The surface this nanobody covers on H-NS/stpA-binding protein 2 from Shimwellia consists mostly of two helical stretches and the short loop between them, with the C-terminal tail at one edge. It mixes aromatic and aliphatic side chains with polar and charged ones. All structures here are computed, and every gain or loss in binding reflects how a structure prediction model rates that variant's interface, with nothing measured.

Target sequence: MLMTVLDYILKFRKINNLESLEKLFDHLNYSLTDSAEIINMYRAADHRRAELVSGGKLFDPGQVPKTIWRFVQ

Starting nanobody: QVQLQESGGGLVQAGGSLRLSCAASGTISGILREGWYRQAPGKERELVAGITRGGRINYADSVKGRFTISRDNAKNTVYLQMNSLKPEDTAVYYCAVLRFNRDSSPRYTFYWGQGTQVTVSS

Backbone model:
């Protein structure tokens, strides 16, 4: 019953700025324990960071343009 | 690839202490967090202690105040100091790291050591 990458993307989409996103990410990074779920959360956070640095444009999983990743730390 | 080698396990009396070490070698760039997990017979593997690249640490409630995770970056080694050991701490302890590599598929990978047995006698 682990949350998937998409589940975490949808959770992060409720947040519309990088500062608030990083606060939630830090909390999850501190609290999650399952290794597969941690990976899913990390992937989802990167996805949401890419959306936010693209002016909030939403991308389907796996569809973030390569050029956007240079702006995601 | 990351290779992880645990050491420091063994048999100890309740109330005693052990210090586990996990030396990382191979391609160690991109490690985002390190941790210790444990698995007792018939139970699922559980997180004991984790440390992120930024230095944030979490502990399982059952070990708080008794166990301390630390990192020596010069030696690429993570430690678990285990004090006030109890029989219920008996388990195989595994070192784990999460590594990110932008150029691989998958880009996030957990690596695990082979485990070291800790047995706490009453």

Numbering runs sequentially along each chain, without an antibody scheme. At the start, the binder's Leu32 and Arg33 (CDR1), Arg56 and Asn58 (CDR2), and framework Tyr37 and Leu47 lie mainly along the target's Asp26 to Thr33. Its Leu98, Tyr108 and Phe110 (CDR3) cover the target helix from Ser35 to Asp46. Each round mutates the best design so far, the template, and is compared with it.

Round 1 makes F100Y/R102P/S105P in CDR3. Phe100 and Ser105 have no lasting contact with the target, and Arg102 only grazes its Trp69. The variant ranks lower. None of the new residues holds a contact, so the interface offers little explanation, though two added prolines may restrict the loop's shape.

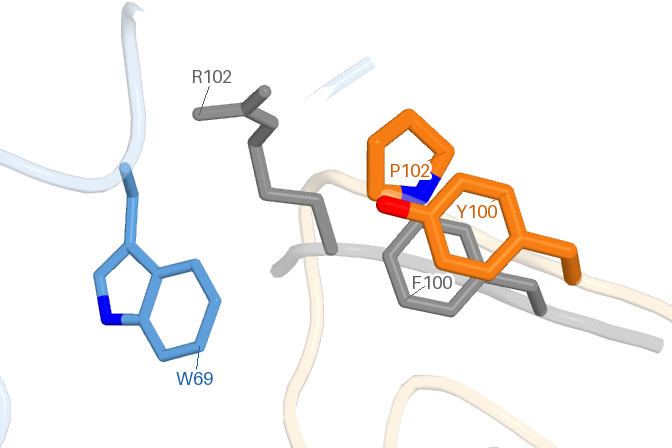
R102P and F100Y near the target's Trp69, with old side chains in gray, new ones in orange and target residues in blue. Only one of the repeated predictions is pictured each time, with dashes for its possible hydrogen bonds; the text goes by what most predictions agree on, which may be fewer bonds.

Round 2 tries Y108N. This CDR3 tyrosine lies against the target's Ile39, Tyr42, Arg43 and Asp46, and hydrogen-bonds to Asp46. The mutation is predicted to be very damaging, and the model cannot place the binder reliably. Asparagine can form hydrogen bonds, but probably lacks the reach and flat surface to span this stretch of helix.

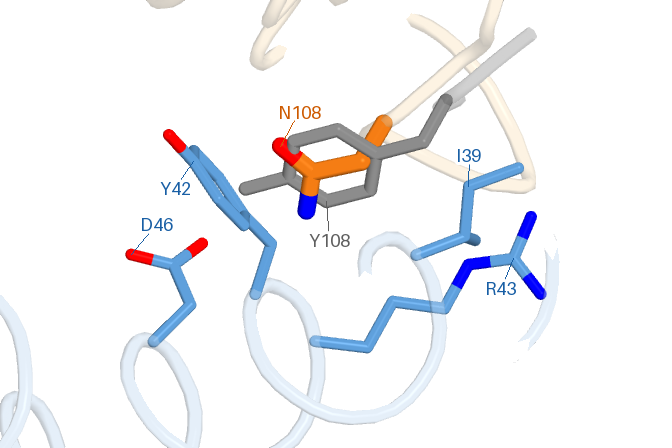
Y108N with the target's Ile39, Tyr42, Arg43 and Asp46.

Round 3 puts a larger aromatic, Y108W, in place of the same ring and its bond to Asp46. It ranks far lower, again without a dependable pose. Aromatic character alone seems insufficient, perhaps because the indole has a different shape and no hydroxyl.

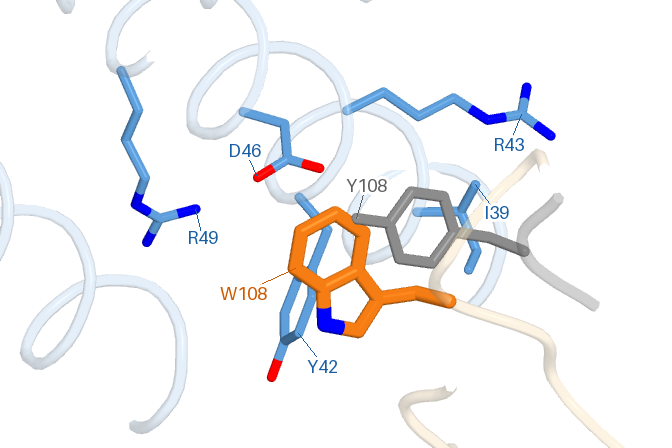
Y108W with the target's Ile39, Tyr42, Arg43, Asp46 and Arg49.

Round 4 moves to CDR2 with T52M, where the threonine just brushes the target's Asn29. This design is predicted to bind better and becomes the template. Met52 rests against both Asn29 and Tyr30. Its longer, flexible side chain likely reaches surface that a short, branched threonine leaves uncovered, and sulfur often sits well beside an aromatic ring.

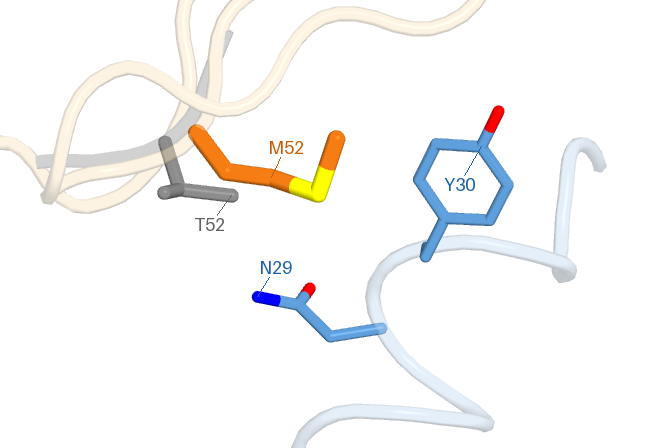
T52M beside the target's Asn29 and Tyr30.

Round 5 applies Y108W to the Met52 template, whose Tyr108 has the same helix contacts and Asp46 bond as before. Predicted binding is much worse. This time there is a pose to inspect: Trp108 covers Ile39, Tyr42 and Arg43, and its backbone bonds to Arg43, but it loses Asp46 altogether. The binder's Tyr37 also loses its hydrogen bond to the backbone of the target's Thr33, suggesting that the bulkier ring shifts how the nanobody sits.

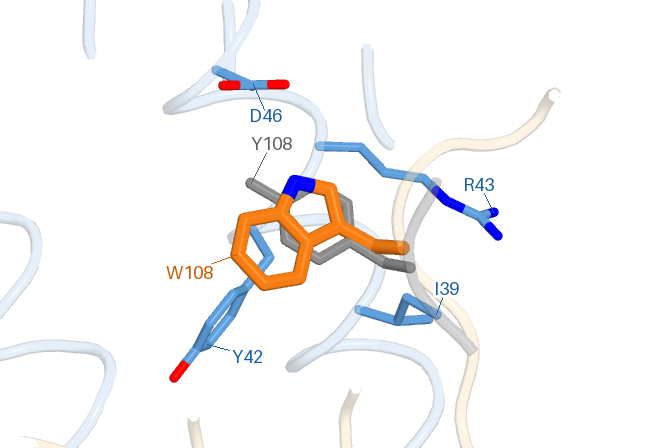
Y108W against the target's Ile39, Tyr42, Arg43 and Asp46.

Round 6 combines R33F/R56H/F110S, one in each CDR. In the template, Arg33 hydrogen-bonds to the target's Asn29, including its backbone, and leans on Ile38 and Tyr42. Arg56 touches Tyr30, while Phe110 covers Ser35, Ile38 and Ile39. The combination ranks far lower and yields no trustworthy complex. Phenylalanine cannot supply arginine's hydrogen bonds and serine offers little nonpolar surface, but the blame cannot be divided among the three.

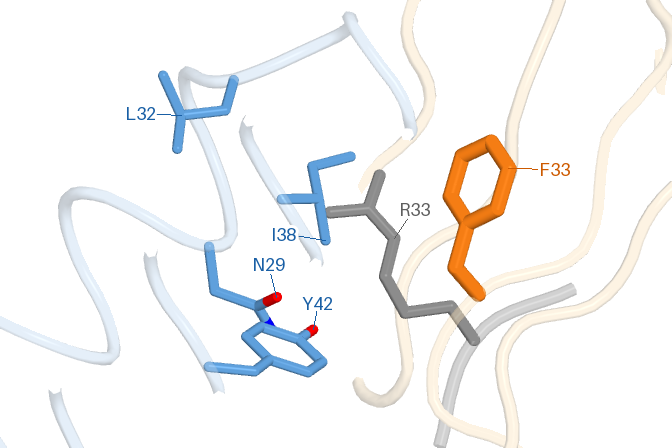
R33F with the target's Asn29, Leu32, Ile38 and Tyr42.

Round 7 tests L32Y/R102I/Y108G. The binder's Leu32 sits on the target's Tyr42, Arg102 in this template bonds to the backbone of Trp69 and Val72, and Tyr108 spans its usual helix patch. The set is predicted to be severely damaging, and the binder's placement is uncertain. Removing the whole side chain at 108 is a plausible cause given the earlier rounds, although the other mutations may contribute.

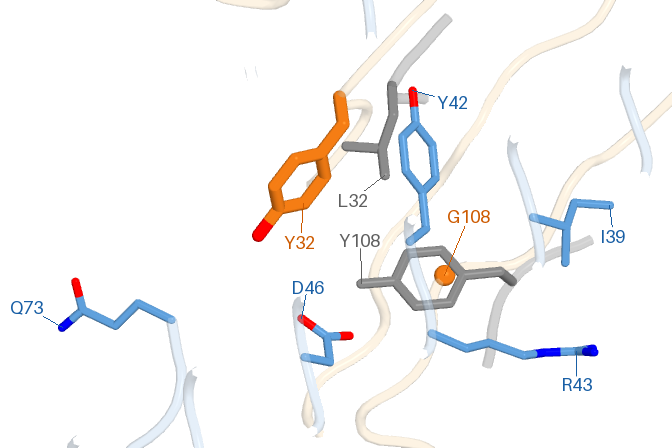
Y108G and L32Y with the target's Ile39, Tyr42, Arg43, Asp46 and Gln73.

Round 8 brings I57L/R102M/Y108R. Ile57 in CDR2 skims the target's Tyr30, while Arg102 holds the tail's backbone and Tyr108 the helix. The result ranks far lower, and the nanobody docks differently. Arg108 forms a salt bridge with the target's Glu22 and hydrogen bonds with Asp46 and Gln73, but presses against the like-charged Arg49. Met102 meets Trp69 and Arg70, and Leu57 has no stable partner. The new polar contacts apparently do not make up for the original arrangement.

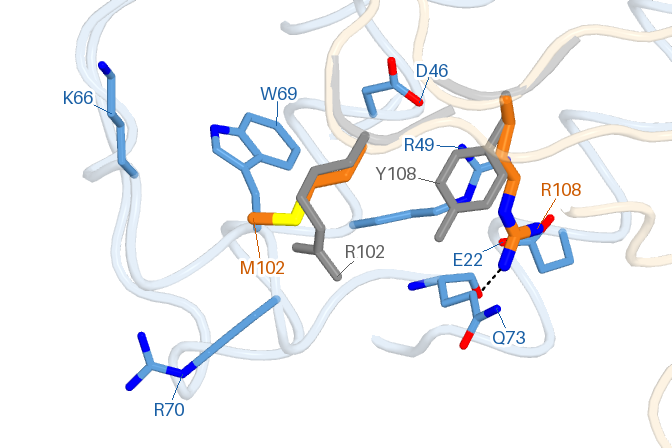
Y108R and R102M, with the old binder laid onto the new pose, among the target's Glu22, Asp46, Arg49, Lys66, Trp69, Arg70 and Gln73.

Round 9 is P106E, at a CDR3 proline with no persistent target contact. The mutation is predicted to be advantageous and joins Met52 in the template. The backbone of Glu106 now hydrogen-bonds to the target's Arg43. Replacing proline may free the loop to make this bond, and a negative side chain should suit the neighboring arginine.

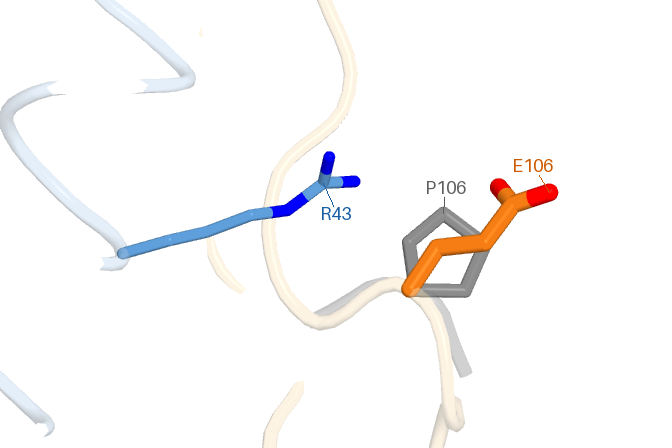
P106E next to the target's Arg43.

Round 10 makes F110L, replacing the CDR3 ring that covers the target's Ser35, Ile38 and Ile39. The variant is predicted to bind much worse. Leu110 keeps Ser35 and Ile39 but misses Ile38. Elsewhere, Tyr108 comes off Ile39 and Tyr37 loses its bond to Thr33, while Arg56 gains a salt bridge with the target's Asp26. In this template, the smaller side chain seems to unsettle the surrounding contacts.

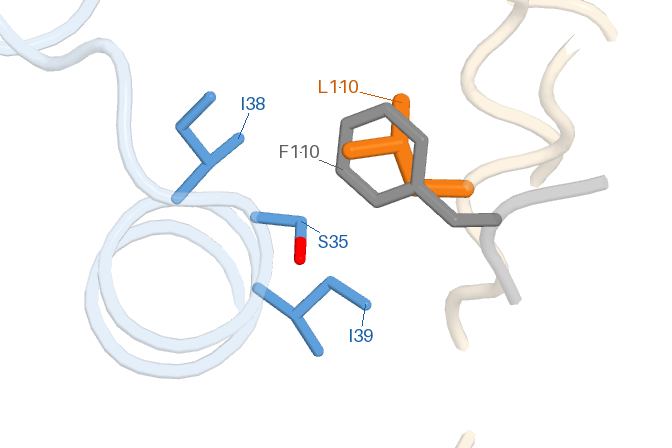
F110L with the target's Ser35, Ile38 and Ile39.

Round 11 tries F110V, putting a short, branched residue in place of that ring on the same three partners. It too ranks far lower. Val110 reaches only Ser35 and Ile39. The binder's Leu32 leaves Tyr42, Arg33 leaves Ile38, and the Tyr37 bond disappears again. New contacts form around the target's Asp26, Asn29 and Tyr30, so the binder may be tipping toward that end of the site.

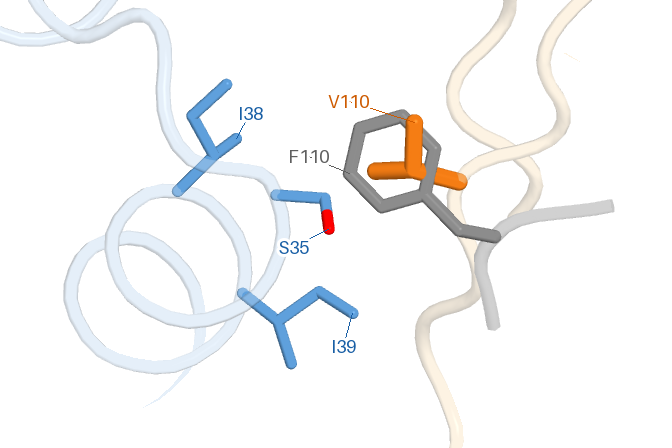
F110V with the target's Ser35, Ile38 and Ile39.

Round 12 introduces R102I/E106K/Y108G in CDR3. Arg102 now only grazes the target's Gln73, Glu106 has its backbone bond to Arg43, and Tyr108 lies along the helix. The predicted damage is large, and no credible pose emerges. Losing the tyrosine and placing a positive charge near Arg43 could both hurt, but this round does not separate them.

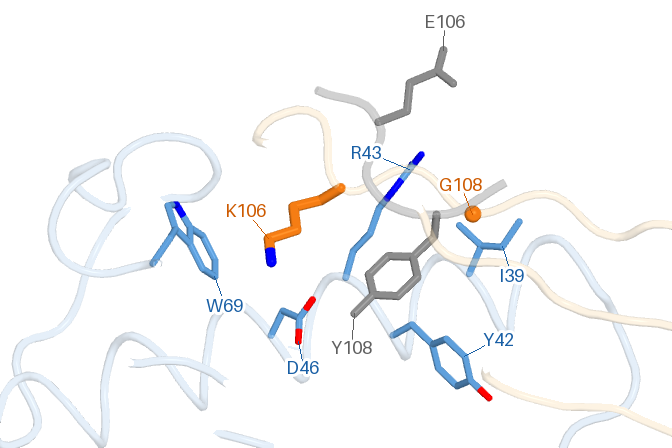
Y108G and E106K with the target's Ile39, Tyr42, Arg43, Asp46 and Trp69.

Round 13 tests L32G/R102K/Y108F. The binder's Leu32 rests on Tyr42, Arg102 lightly touches Gln73, and Tyr108 both packs and bonds to Asp46. This design ranks far lower. Phe108 keeps the tyrosine's packing but cannot make its hydrogen bond. Gly32 bonds through its backbone to Asn29 and Tyr42, and Lys102 finds no partner. Glu106 also loses its Arg43 bond, and the binder's Arg53 comes close to the target's like-charged Arg49. The result fits a role for the tyrosine hydroxyl without isolating it.

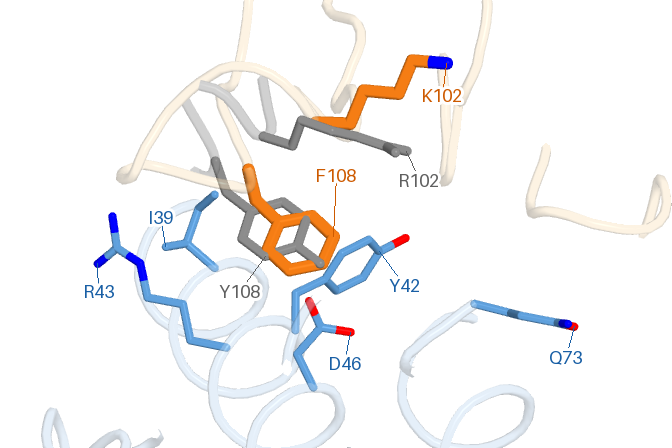
Y108F and R102K with the target's Ile39, Tyr42, Arg43, Asp46 and Gln73.

Round 14 combines L32R/R56Y/F110L. Beforehand, the binder's Leu32 contacts Tyr42, Arg56 contacts Tyr30, and Phe110 covers Ser35, Ile38 and Ile39. The variant ranks higher, and all three mutations enter the template. The new residues themselves touch little: Arg32 brushes Tyr42 and Gln73, Tyr56 has no lasting contact, and Leu110 meets only Ser35.

The gains appear elsewhere. The binder's Tyr37 settles against Ser35, and Arg107 packs against Asp46 and bonds to the backbone of Val72. Since F110L alone ranks far lower on the same template, its effect appears to depend on one or both companions. One possibility is that removing Arg56 prevents the drift toward Asp26 seen in rounds 10 and 11.

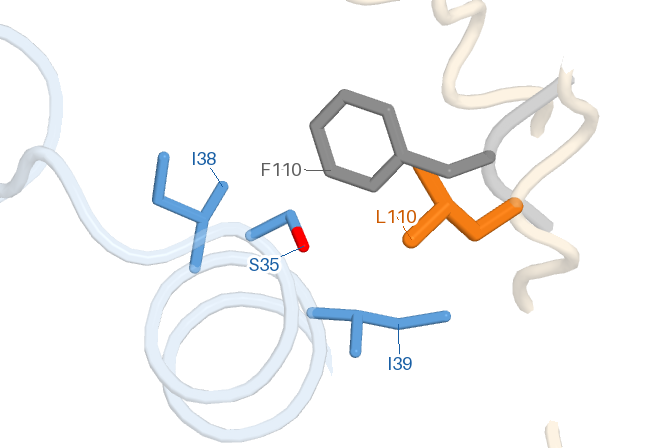
F110L beside the target's Ser35, Ile38 and Ile39.

Round 15 makes M52T/N101S/L110M. Met52 lies on the target's Asn29 and Tyr30, Asn101 in CDR3 has no regular partner, and Leu110 touches Ser35. Binding is predicted to be much worse. Thr52 keeps only Asn29, Ser101 stays unengaged, and Met110 adds Ile39. Tyr56 picks up the target's Asp26 and Asn58 bonds to the backbone of its Leu32, but Tyr37 loses the Thr33 bond and Arg107 its packing on Asp46 and bond to Val72. Reversing T52M probably contributes, though it is not tested alone here.

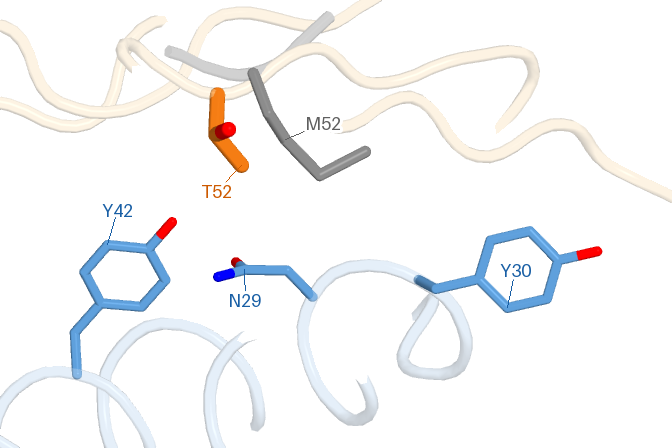
M52T with the target's Asn29, Tyr30 and Tyr42.

Round 16 tries R107P. This CDR3 arginine forms a salt bridge with the target's Asp46, packs against it and Trp69, and bonds to the backbone of Val72. The mutation is predicted to be highly damaging. Pro107 retains only Trp69. The binder's Tyr37, Met52 and Leu98 each lose a contact, and additions such as a salt bridge from its Asp103 to the target's Arg70 do not compensate. Arginine's length and charge likely let it grip helix and tail together, and proline may also distort the loop.

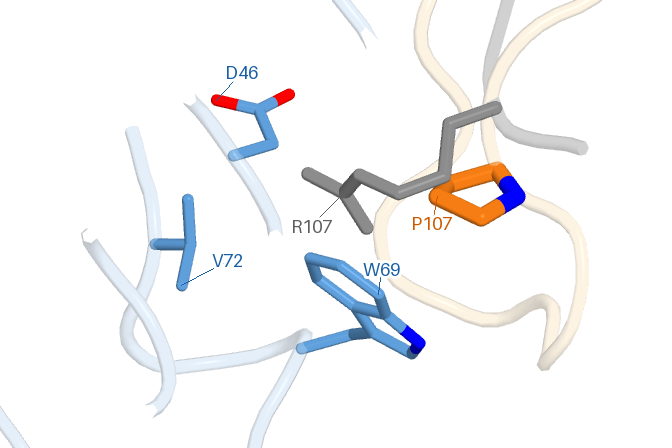
R107P with the target's Asp46, Trp69 and Val72.

Round 17 tests R33F/R107L/L110F. Arg33 bonds to the target's Asn29 and touches Ile38, Arg107 links Asp46 with the tail, and Leu110 sits on Ser35. The design ranks far lower, with no reliable placement. Swapping both arginines for nonpolar residues removes their hydrogen-bonding groups and charge, a likely cause, while the effect of restoring Phe110 remains unknown.

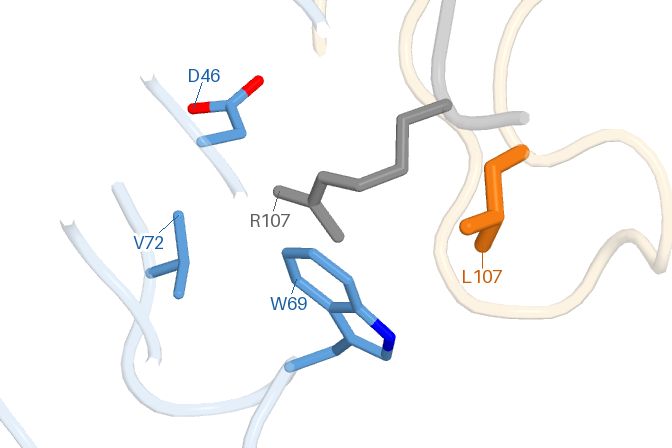
R107L with the target's Asp46, Trp69 and Val72.

The best design overall comes from round 14 and carries L32R/T52M/R56Y/P106E/F110L. It ranks far higher than the start, and its predicted interface is confident. In this model Glu106 also forms a salt bridge with the target's Arg43, and framework Trp112 touches Ser35.

Final nanobody: QVQLQESGGGLVQAGGSLRLSCAASGTISGIRREGWYRQAPGKERELVAGIMRGGYINYADSVKGRFTISRDNAKNTVYLQMNSLKPEDTAVYYCAVLRFNRDSSERYTLYWGQGTQVTVSS

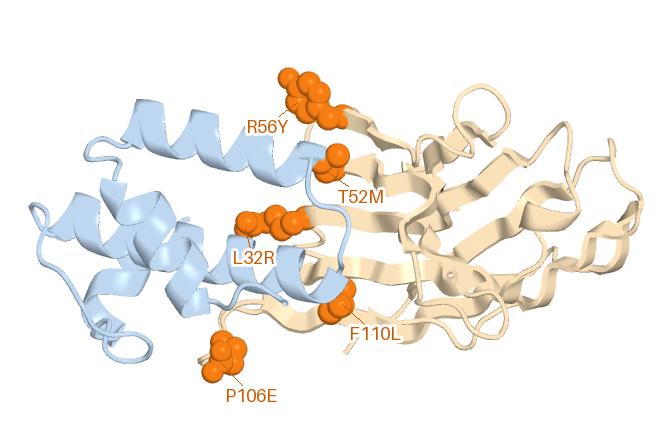
The whole final complex, with the target in pale blue, the binder in pale orange and side chains that differ from the start as orange spheres.

For this target, the predictions favor a tyrosine at binder position 108, lying across Ile39, Tyr42 and Arg43 and bonding to Asp46, with Leu98 packed nearby. Every variant that replaces it ranks far lower. Beside it, they favor charges that complement the target: Glu106 facing Arg43, and Arg107 reaching Asp46 and the tail.

At the other end, the target's Asn29 and Tyr30 suit a long nonpolar side chain such as Met52, flanked by hydrogen bonds from Arg33 and Asn58. The bond from framework Tyr37 to the Thr33 backbone is worth watching, since its loss repeatedly accompanies large drops. Position 110 depends on context, with leucine favored only alongside Arg32 and Tyr56.

The predictions argue against shrinking or enlarging Tyr108 and against proline at 107. More tentatively, because the evidence comes from combined mutations, they discourage nonpolar replacements for Arg33 and positive charges near the target's Arg43 or Arg49.